# An antibody Fv against COX assembly mitochondrial protein

The target is COX assembly mitochondrial protein from Ustilaginaceae.

Target sequence: MSSSTSDSTRPQRILSNREEDTLMKQQKAKALKQCRAQMQDFVECSKTRTISMLWSCRDQKHALRDCLRTYTSEEAMEREKQTFLQQPRDSDSRHV

Starting Fv, numbered sequentially along each chain: VH: EVQLQESGTELVKPGASVKISCKASGYTFKYYFSHWVKQRPEQGLEWIGYIFTFFGYTKYNEKFKVKATLTADQSSSTAYMQLNSLTSEDSAVYFCKRNDFENPPREYWGQGTTLTVSS VL: DIELTQSPSSLSASLGGKVTITCKASQDILGFLGWYQHKPGKGPRLLIHYTGALQPGIPSRFRGSGSGRDYSFSISNLEGGDIATYYCLQGYLHATFGGGTKLEIK

In silico complex, binder last:
Amino acid sequence: MSSSTSDSTRPQRILSNREEDTLMKQQKAKALKQCRAQMQDFVECSKTRTISMLWSCRDQKHALRDCLRTYTSEEAMEREKQTFLQQPRDSDSRHV
Amino acid sequence: EVQLQESGTELVKPGASVKISCKASGYTFKYYFSHWVKQRPEQGLEWIGYIFTFFGYTKYNEKFKVKATLTADQSSSTAYMQLNSLTSEDSAVYFCKRNDFENPPREYWGQGTTLTVSS
Amino acid sequence: DIELTQSPSSLSASLGGKVTITCKASQDILGFLGWYQHKPGKGPRLLIHYTGALQPGIPSRFRGSGSGRDYSFSISNLEGGDIATYYCLQGYLHATFGGGTKLEIK
Repeated sequence: MSSSTSDSTRPQRILSNREEDTLMKQQKAKALKQCRAQMQDFVECSKTRTISMLWSCRDQKHALRDCLRTYTSEEAMEREKQTFLQQPRDSDSRHV
Repeated sequence: EVQLQESGTELVKPGASVKISCKASGYTFKYYFSHWVKQRPEQGLEWIGYIFTFFGYTKYNEKFKVKATLTADQSSSTAYMQLNSLTSEDSAVYFCKRNDFENPPREYWGQGTTLTVSS
Repeated sequence: DIELTQSPSSLSASLGGKVTITCKASQDILGFLGWYQHKPGKGPRLLIHYTGALQPGIPSRFRGSGSGRDYSFSISNLEGGDIATYYCLQGYLHATFGGGTKLEIK
């Protein structure tokens, strides 16, 4: 083991497939909840227009995209993974 | 490079249902609109509808509201269109199309799925 | 539904020439009209959106114009690769395609 490499960061950063799936689902649910207004704005703008010609609703589309990225981008997912890895794995408690 | 691969040619009997697929390969968008278009030789192109896969929101051309059902499986990057109660009028080439969120949106098209409904 | 009357239904022209295709809507569509190229065995390709805005990678010899109900599309300096069927599409209210124009080049 090289002294230039931190051993404490490699083994501790592996999420199980189950943990990663759970985190992904949580972030999707958060995005659906937090971006509801932007989705509604987009739907209202597109109500009388075909989606294939979405040039008229581009501001609403971009606002929706930016909101979704807040919770589901690679950067957002990495931050949530770090937060998840700092929690004790058996901290699930029915008392709280 | 994004590529859309549609299911192959279908030969079906009247009254049956068929489910046509459209799978994206390459690095694709997490948020996209998946559209379907019908082509008949003497009647040109008709827009069927779309699905916005992240929210499951659908919008249909009124002509196809009962005929078609759009679904998607985001984990496999596949969109589906089910056509019910098939008649000879449903014999056509069906194209899938996807749009991204850019301005202007990039468009990606499948090569088409030929459906033949024969007695 | 908004109807699009596309004219002509077919065209024949010479290499290096120019063709014009028109598309008339049954009501004002406020410029929400695009033009597609469709070749057999391939999916349609969007050339022009919002009346006259070229898609990336589409050469300027393709042009669109119009307003209200009346729209036109032209191809200058025709090349063999322009042999295709061309469609207008309105996106103002429930997408409607025009009837198509088959272009042949001699």

All structures and binding effects here are computed, not measured.

## The heavy-chain loops and the target's helices

Step 1 combines heavy F52L and F54G (CDR-H2), heavy D100N (CDR-H3) and light Y50F (CDR-L2). The start, our first working design, has no reliable pose to assign contacts from. What do these mutations do to affinity?

Prediction: They reduce it. The variant also lacks a reliable pose, so contacts cannot explain why.

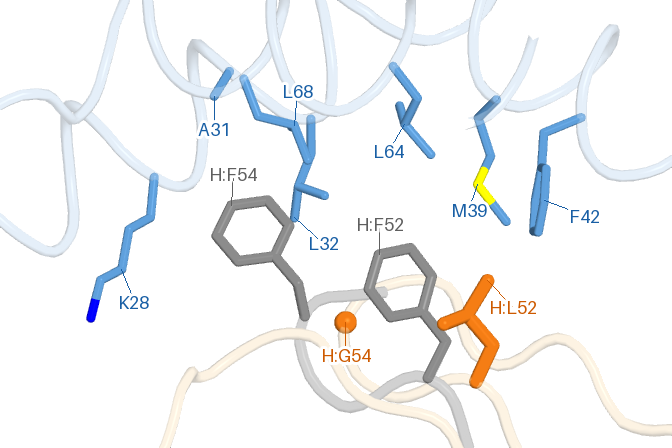
Heavy F54G and F52L near target L32, M39 and L64, with old side chains gray, new ones orange and target residues blue. Here and below, any dashes link polar atoms that lie close in one sampled model; some don't hold up in repeat predictions, and the text doesn't count them.

Step 2 makes heavy Y31F (CDR-H1) and E102D (CDR-H3), both without known contacts. True or false: the variant and the working design bind about equally?

Prediction: False; the variant binds better and becomes the working design. A credible pose emerges, with F31 against target L68 and T72 and the D102 backbone hydrogen-bonded to target K61. Losing a hydroxyl may suit that largely nonpolar patch, though either mutation could be responsible.

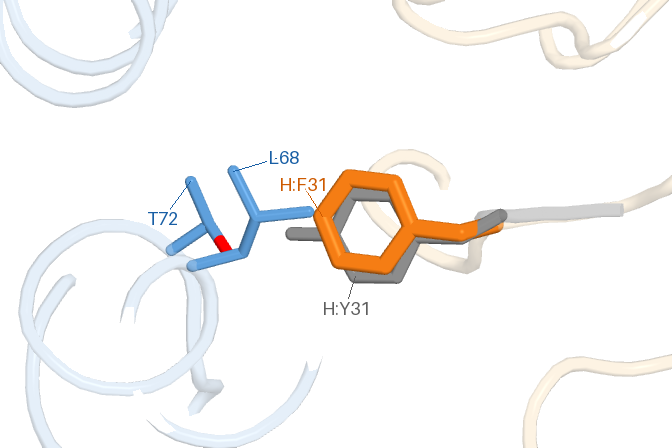
Heavy Y31F beside target L68 and T72.

Step 3 makes heavy F29S, Y50M, F54Y and F55Y. On the target, F29 touches M24, K28, T72 and M77; Y50 touches T50 and M53; F54 touches K28, A31, L32 and L68; and F55 touches L32, M39 and L64. Which binds more strongly, variant or working design?

Prediction: The working design. The variant's pose is uncertain. Removing rings and pushing hydroxyls toward greasy helix surfaces could both hurt.

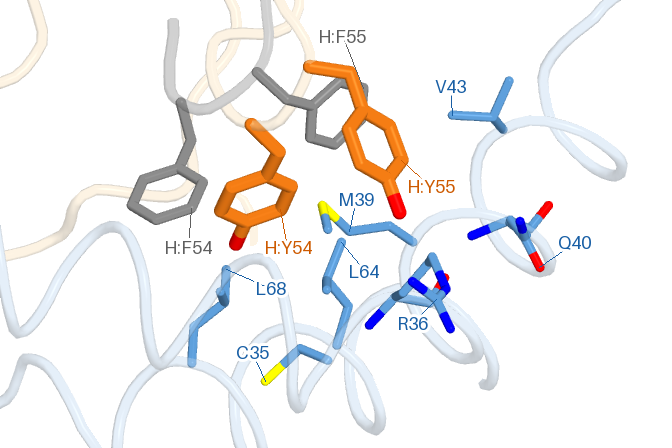
Heavy F55Y and F54Y laid onto the earlier pose, near target M39, L64 and L68.

Step 4 tries heavy F52I and K59V with light G91S (CDR-L3). F52 rests on target L64, K59 hydrogen-bonds to the backbone of target S46, K47 and R49, and G91 pairs backbones with target S52. Is the variant likely to be stickier?

Prediction: No, likely less sticky, with no dependable pose. Valine cannot replace lysine's side-chain hydrogen bonds, which may be part of the cost.

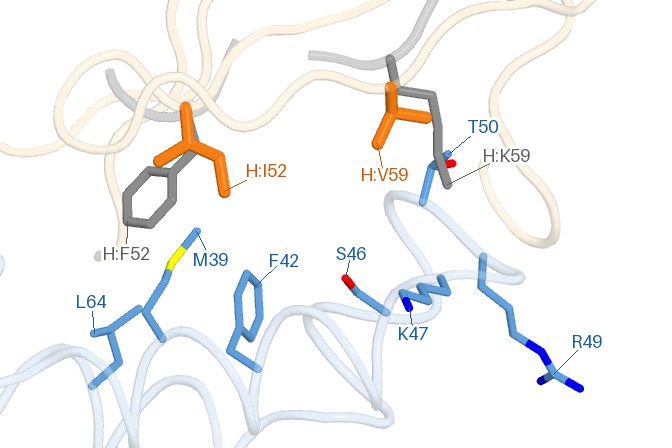
Heavy K59V and F52I with target S46, K47, R49 and L64.

Step 5 is heavy N99Q alone, at a CDR-H3 residue that grazes target L54. A colleague thinks the variant binds more poorly. Is that so?

Prediction: No, it binds more strongly and is carried forward. Q99 still only grazes L54, but heavy F52 and Y57 gain contact with target M39, while heavy Y50 leaves target T50. The longer amide may help indirectly by adjusting neighboring loops.

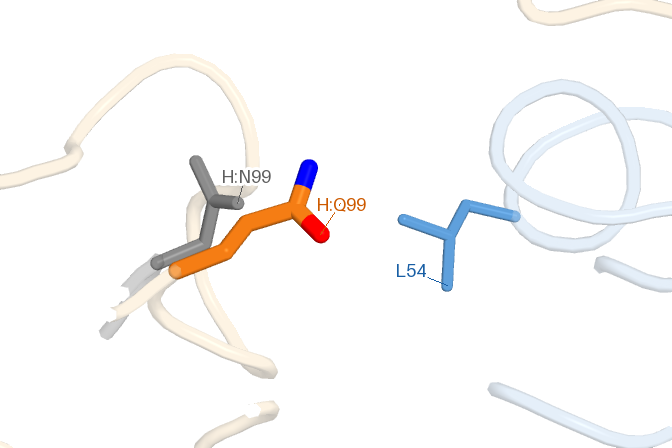
Heavy N99Q near target L54, with the old binder laid onto the new pose.

## CDR-L3, its neighbors and the target's T48–W55 stretch

Step 6 joins heavy F55N to light G91P and L93F. F55 lies against target L32, M39, L64 and L68, G91 bonds to the target S52 backbone, and L93 touches target T48. Does binding drop?

Prediction: Yes, sharply, and no reliable pose remains. Asparagine is a poor match for a hydrophobic patch, and proline restricts the backbone and lacks an NH; either could contribute.

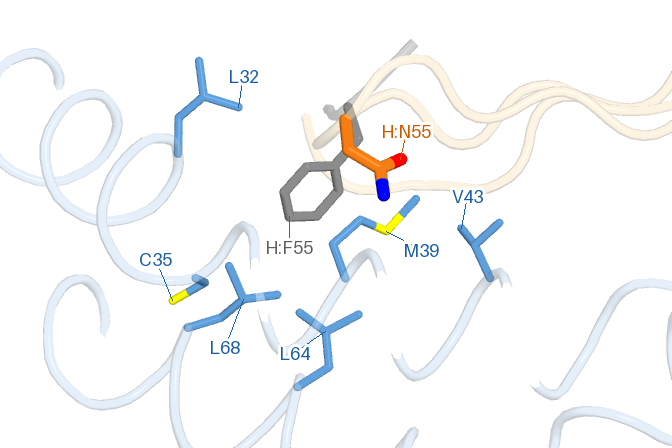
Heavy F55N laid onto the earlier pose, near target L32, M39, L64 and L68.

Step 7 makes heavy F31M and F54G with light G91E. F31 covers target L68 and T72, F54 covers target K28, A31, L32 and L68, and G91 has its backbone bond to target S52. What happens to affinity?

Prediction: It falls steeply, and the pose becomes uncertain. Two rings are gone, and a side chain at light 91 may crowd the backbone pairing. All three G91 replacements fare badly, though each comes with other mutations.

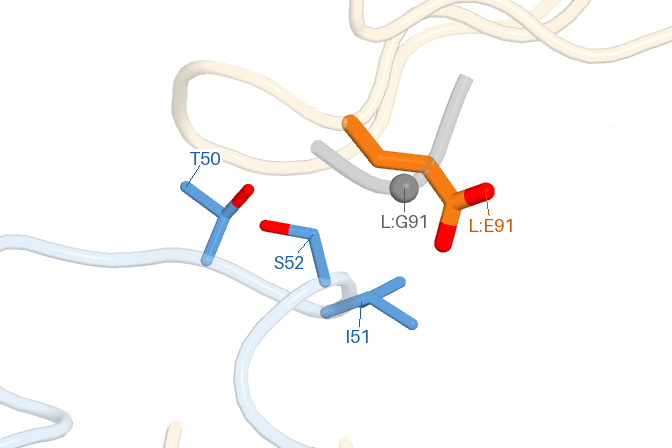
Light G91E beside target T50, I51 and S52.

Step 8 is light L93G, removing the leucine that touches target T48. True or false: variant and working design bind about equally?

Prediction: True, so the working design stays. The G93 backbone hydrogen-bonds to target T50 and heavy K30 reaches target T72, while light H94 loses its bond to T50. The gains and losses seem to cancel.

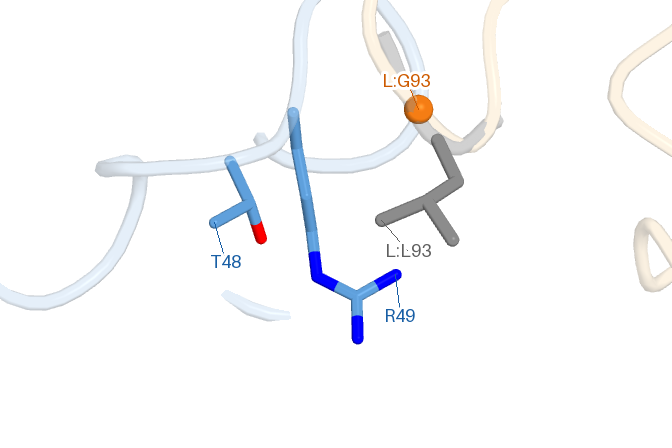
Light L93G near target T48 and R49.

Step 9 combines heavy Y57V and P104I with light H94M and A95N. Y57 contacts target M39 and V43, P104 contacts target L54, the H94 backbone bonds to target T50, and A95 skims T50. Which of the two designs binds more strongly?

Prediction: The working design, by a wide margin. N95 adds a hydrogen bond to T50, among other gains, but V57 and heavy F52 lose target M39, heavy F33 loses L54, and heavy Y50 loses M53. Lost aromatic packing probably outweighs the additions.

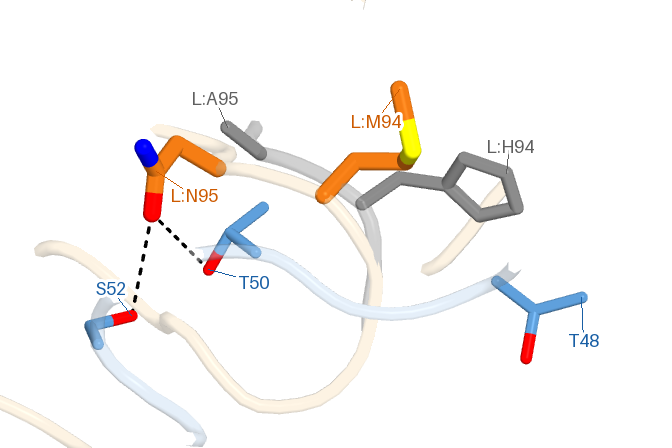
Light H94M and A95N with target T48, T50 and S52.

Step 10 pairs heavy P104M with light H94P. P104 sits on target L54, and H94 has its backbone bond to target T50. Is this variant stickier?

Prediction: No, likely unchanged, and it is set aside. M104 reaches target L54 and W55, and light G91 bonds to T50, but P94 makes no lasting contact and heavy K59 loses its bond to target R49. This looks like an even trade.

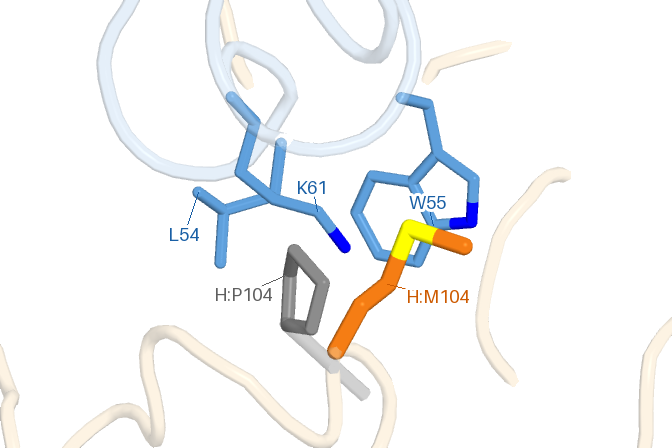
Heavy P104M near target L54, W55 and K61, with the old binder laid onto the new pose.

Step 11 makes heavy F33N and P104H with light Y92F. F33 nestles against target F42, M53 and L54, P104 touches L54, and the Y92 backbone bonds to target S52. Is a colleague right to expect poorer binding?

Prediction: Yes, much poorer, with no trustworthy pose. Two more polar residues facing a hydrophobic cluster are plausible causes, though neither is tested alone.

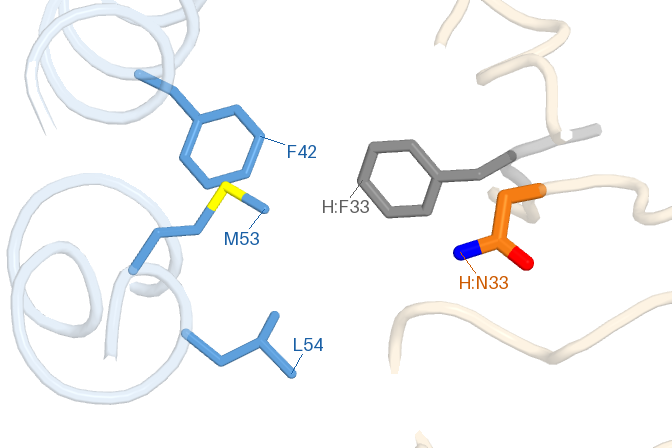
Heavy F33N facing target F42, M53 and L54.

Step 12 is light A95V, enlarging a residue that only brushes target T50. Does binding drop?

Prediction: No, it holds steady, and the working design stays. V95 and heavy Y50 now press on T50, and heavy F29 gains target Q27 and K28. These additions apparently count for little.

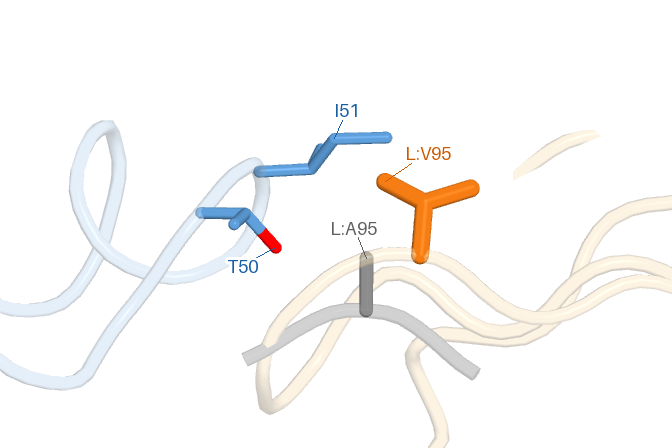
Light A95V beside target T50 and I51.

Step 13 combines heavy Y50F with light L93G and A95V. Y50 touches target M53, L93 touches target T48, and A95 brushes target T50. What does this do to affinity?

Prediction: It raises it, and all three are kept. F50 retains M53, the G93 and light G91 backbones bond to T50, and heavy Y57 bonds to target S46, although two other hydrogen bonds disappear. Both light mutations are neutral alone, so the gain may come from removing a hydroxyl beside methionine, or from the combination.

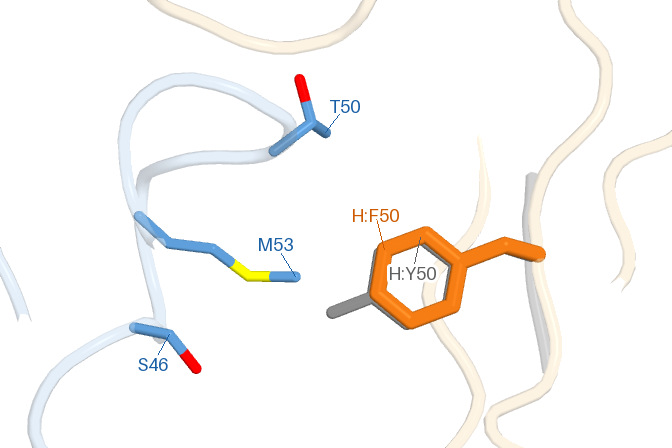
Heavy Y50F with target S46, T50 and M53.

## The edges of the interface

Step 14 makes heavy K30N, P104M and R106E with light H94P. K30 bonds to the target T72 backbone, P104 touches target L54, R106 has no stable contact, and H94 grazes target T50. True or false: binding stays about equal?

Prediction: False; the variant binds better and becomes the working design. M104 spans target I51 and L54. N30 lets go, but heavy Y27 takes over the T72 bond and heavy T28 meets target M24. E106 makes no stable contact, though its charge may suit this lysine- and arginine-rich target. P104M with H94P is neutral in step 10, so the other mutations or the changed background probably matter.

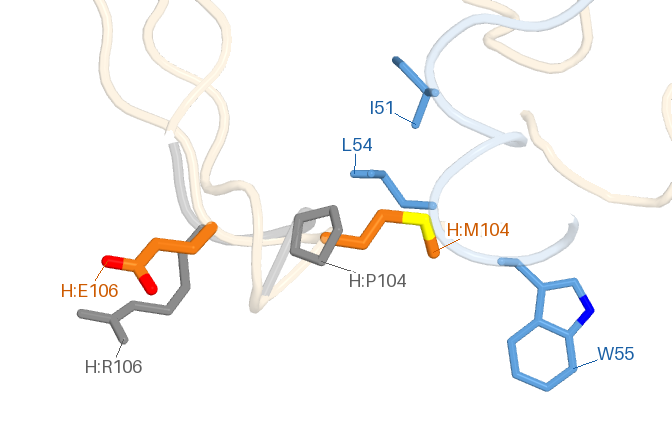
Heavy P104M and R106E with target I51, L54 and W55, the old binder laid onto the new pose.

Step 15 combines heavy S34I with light T51A and Y92E. S34 and T51 have no stable target contacts; Y92 leans on target R49 and bonds through its backbone to target S52. Which ranks higher, variant or working design?

Prediction: The variant appears stronger and is adopted. E92 gives up R49 but keeps the backbone bond and adds a side-chain hydrogen bond to S52. That may explain the gain, although I34 and A51, still out of contact, could help shape their loops.

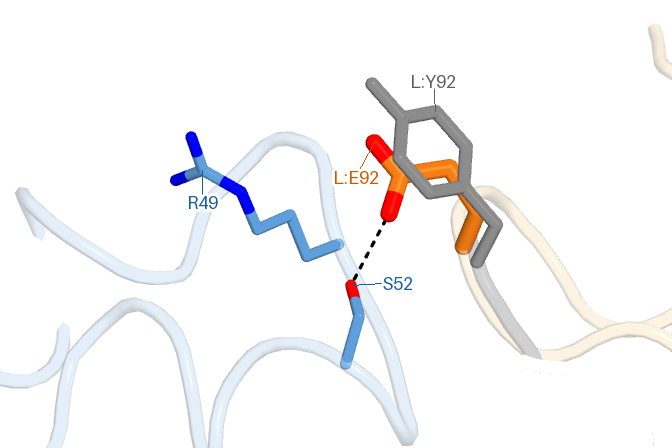
Light Y92E beside target R49 and S52.

Step 16 is light F32P, replacing a CDR-L1 ring that lies on target S52 and W55. Is the variant stickier?

Prediction: No, likely unchanged, and F32 stays. P32 makes no lasting contact, and light E92 loses its side-chain bond to S52. The contacts do not explain the tolerance, but it suggests that neither interaction is essential.

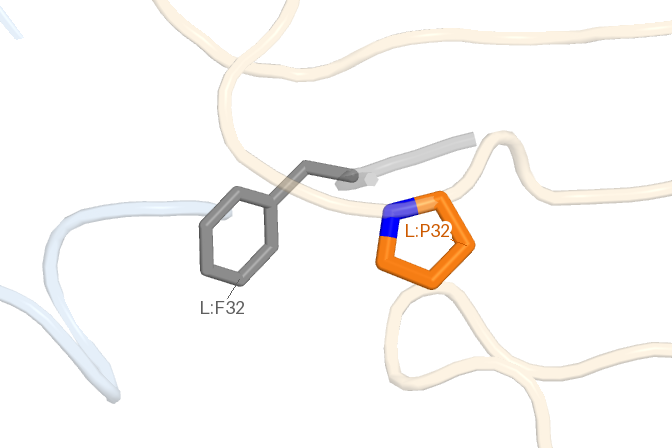
Light F32P, with the old binder laid onto the new pose and no target residue close enough to draw.

## What the target wants

The best design comes from step 15, with a confidently modelled interface and far better predicted binding than the start.

Final sequence: VH: EVQLQESGTELVKPGASVKISCKASGYTFNFYFIHWVKQRPEQGLEWIGFIFTFFGYTKYNEKFKVKATLTADQSSSTAYMQLNSLTSEDSAVYFCKRQDFDNMPEEYWGQGTTLTVSS VL: DIELTQSPSSLSASLGGKVTITCKASQDILGFLGWYQHKPGKGPRLLIHYAGALQPGIPSRFRGSGSGRDYSFSISNLEGGDIATYYCLQGEGPVTFGGGTKLEIK

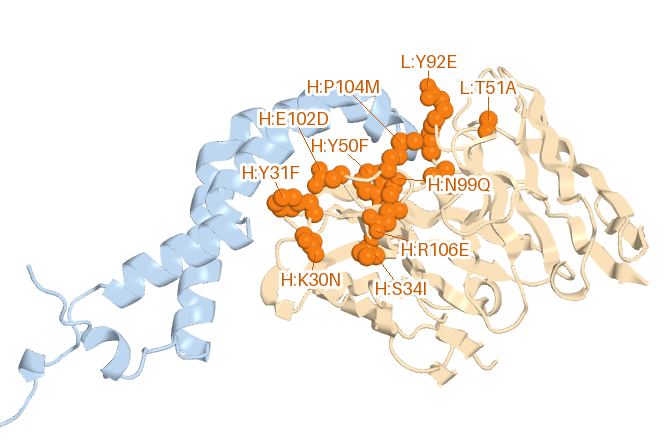
The final complex, with the target pale blue, the binder pale orange and side chains that differ from the start as orange spheres.

The predictions favor aromatic side chains on the target's hydrophobic helix surfaces. Heavy F29, F31, F54 and F55 cover the patch including target M24, L32, M39, L64 and L68. Heavy F33, F50, Y57 and F101 surround target F42, M53 and L54, where heavy M104 adds flexible nonpolar contact.

Polar groups are favored where they have partners: heavy K59 at the target's S46–R49 backbone, heavy Y27 at the T72–E74 backbone, and heavy D102 in a salt bridge with target R65. Glycines at light 91 and 93 suit close backbone bonding along target T50–S52, with light E92 alongside. Glutamine at heavy 99 is the one gain traced to a single mutation.

The predictions argue against shrinking the heavy chain's contacting rings or making them more polar, removing heavy K59, or giving light 91 a side chain, although these warnings all rest on grouped mutations.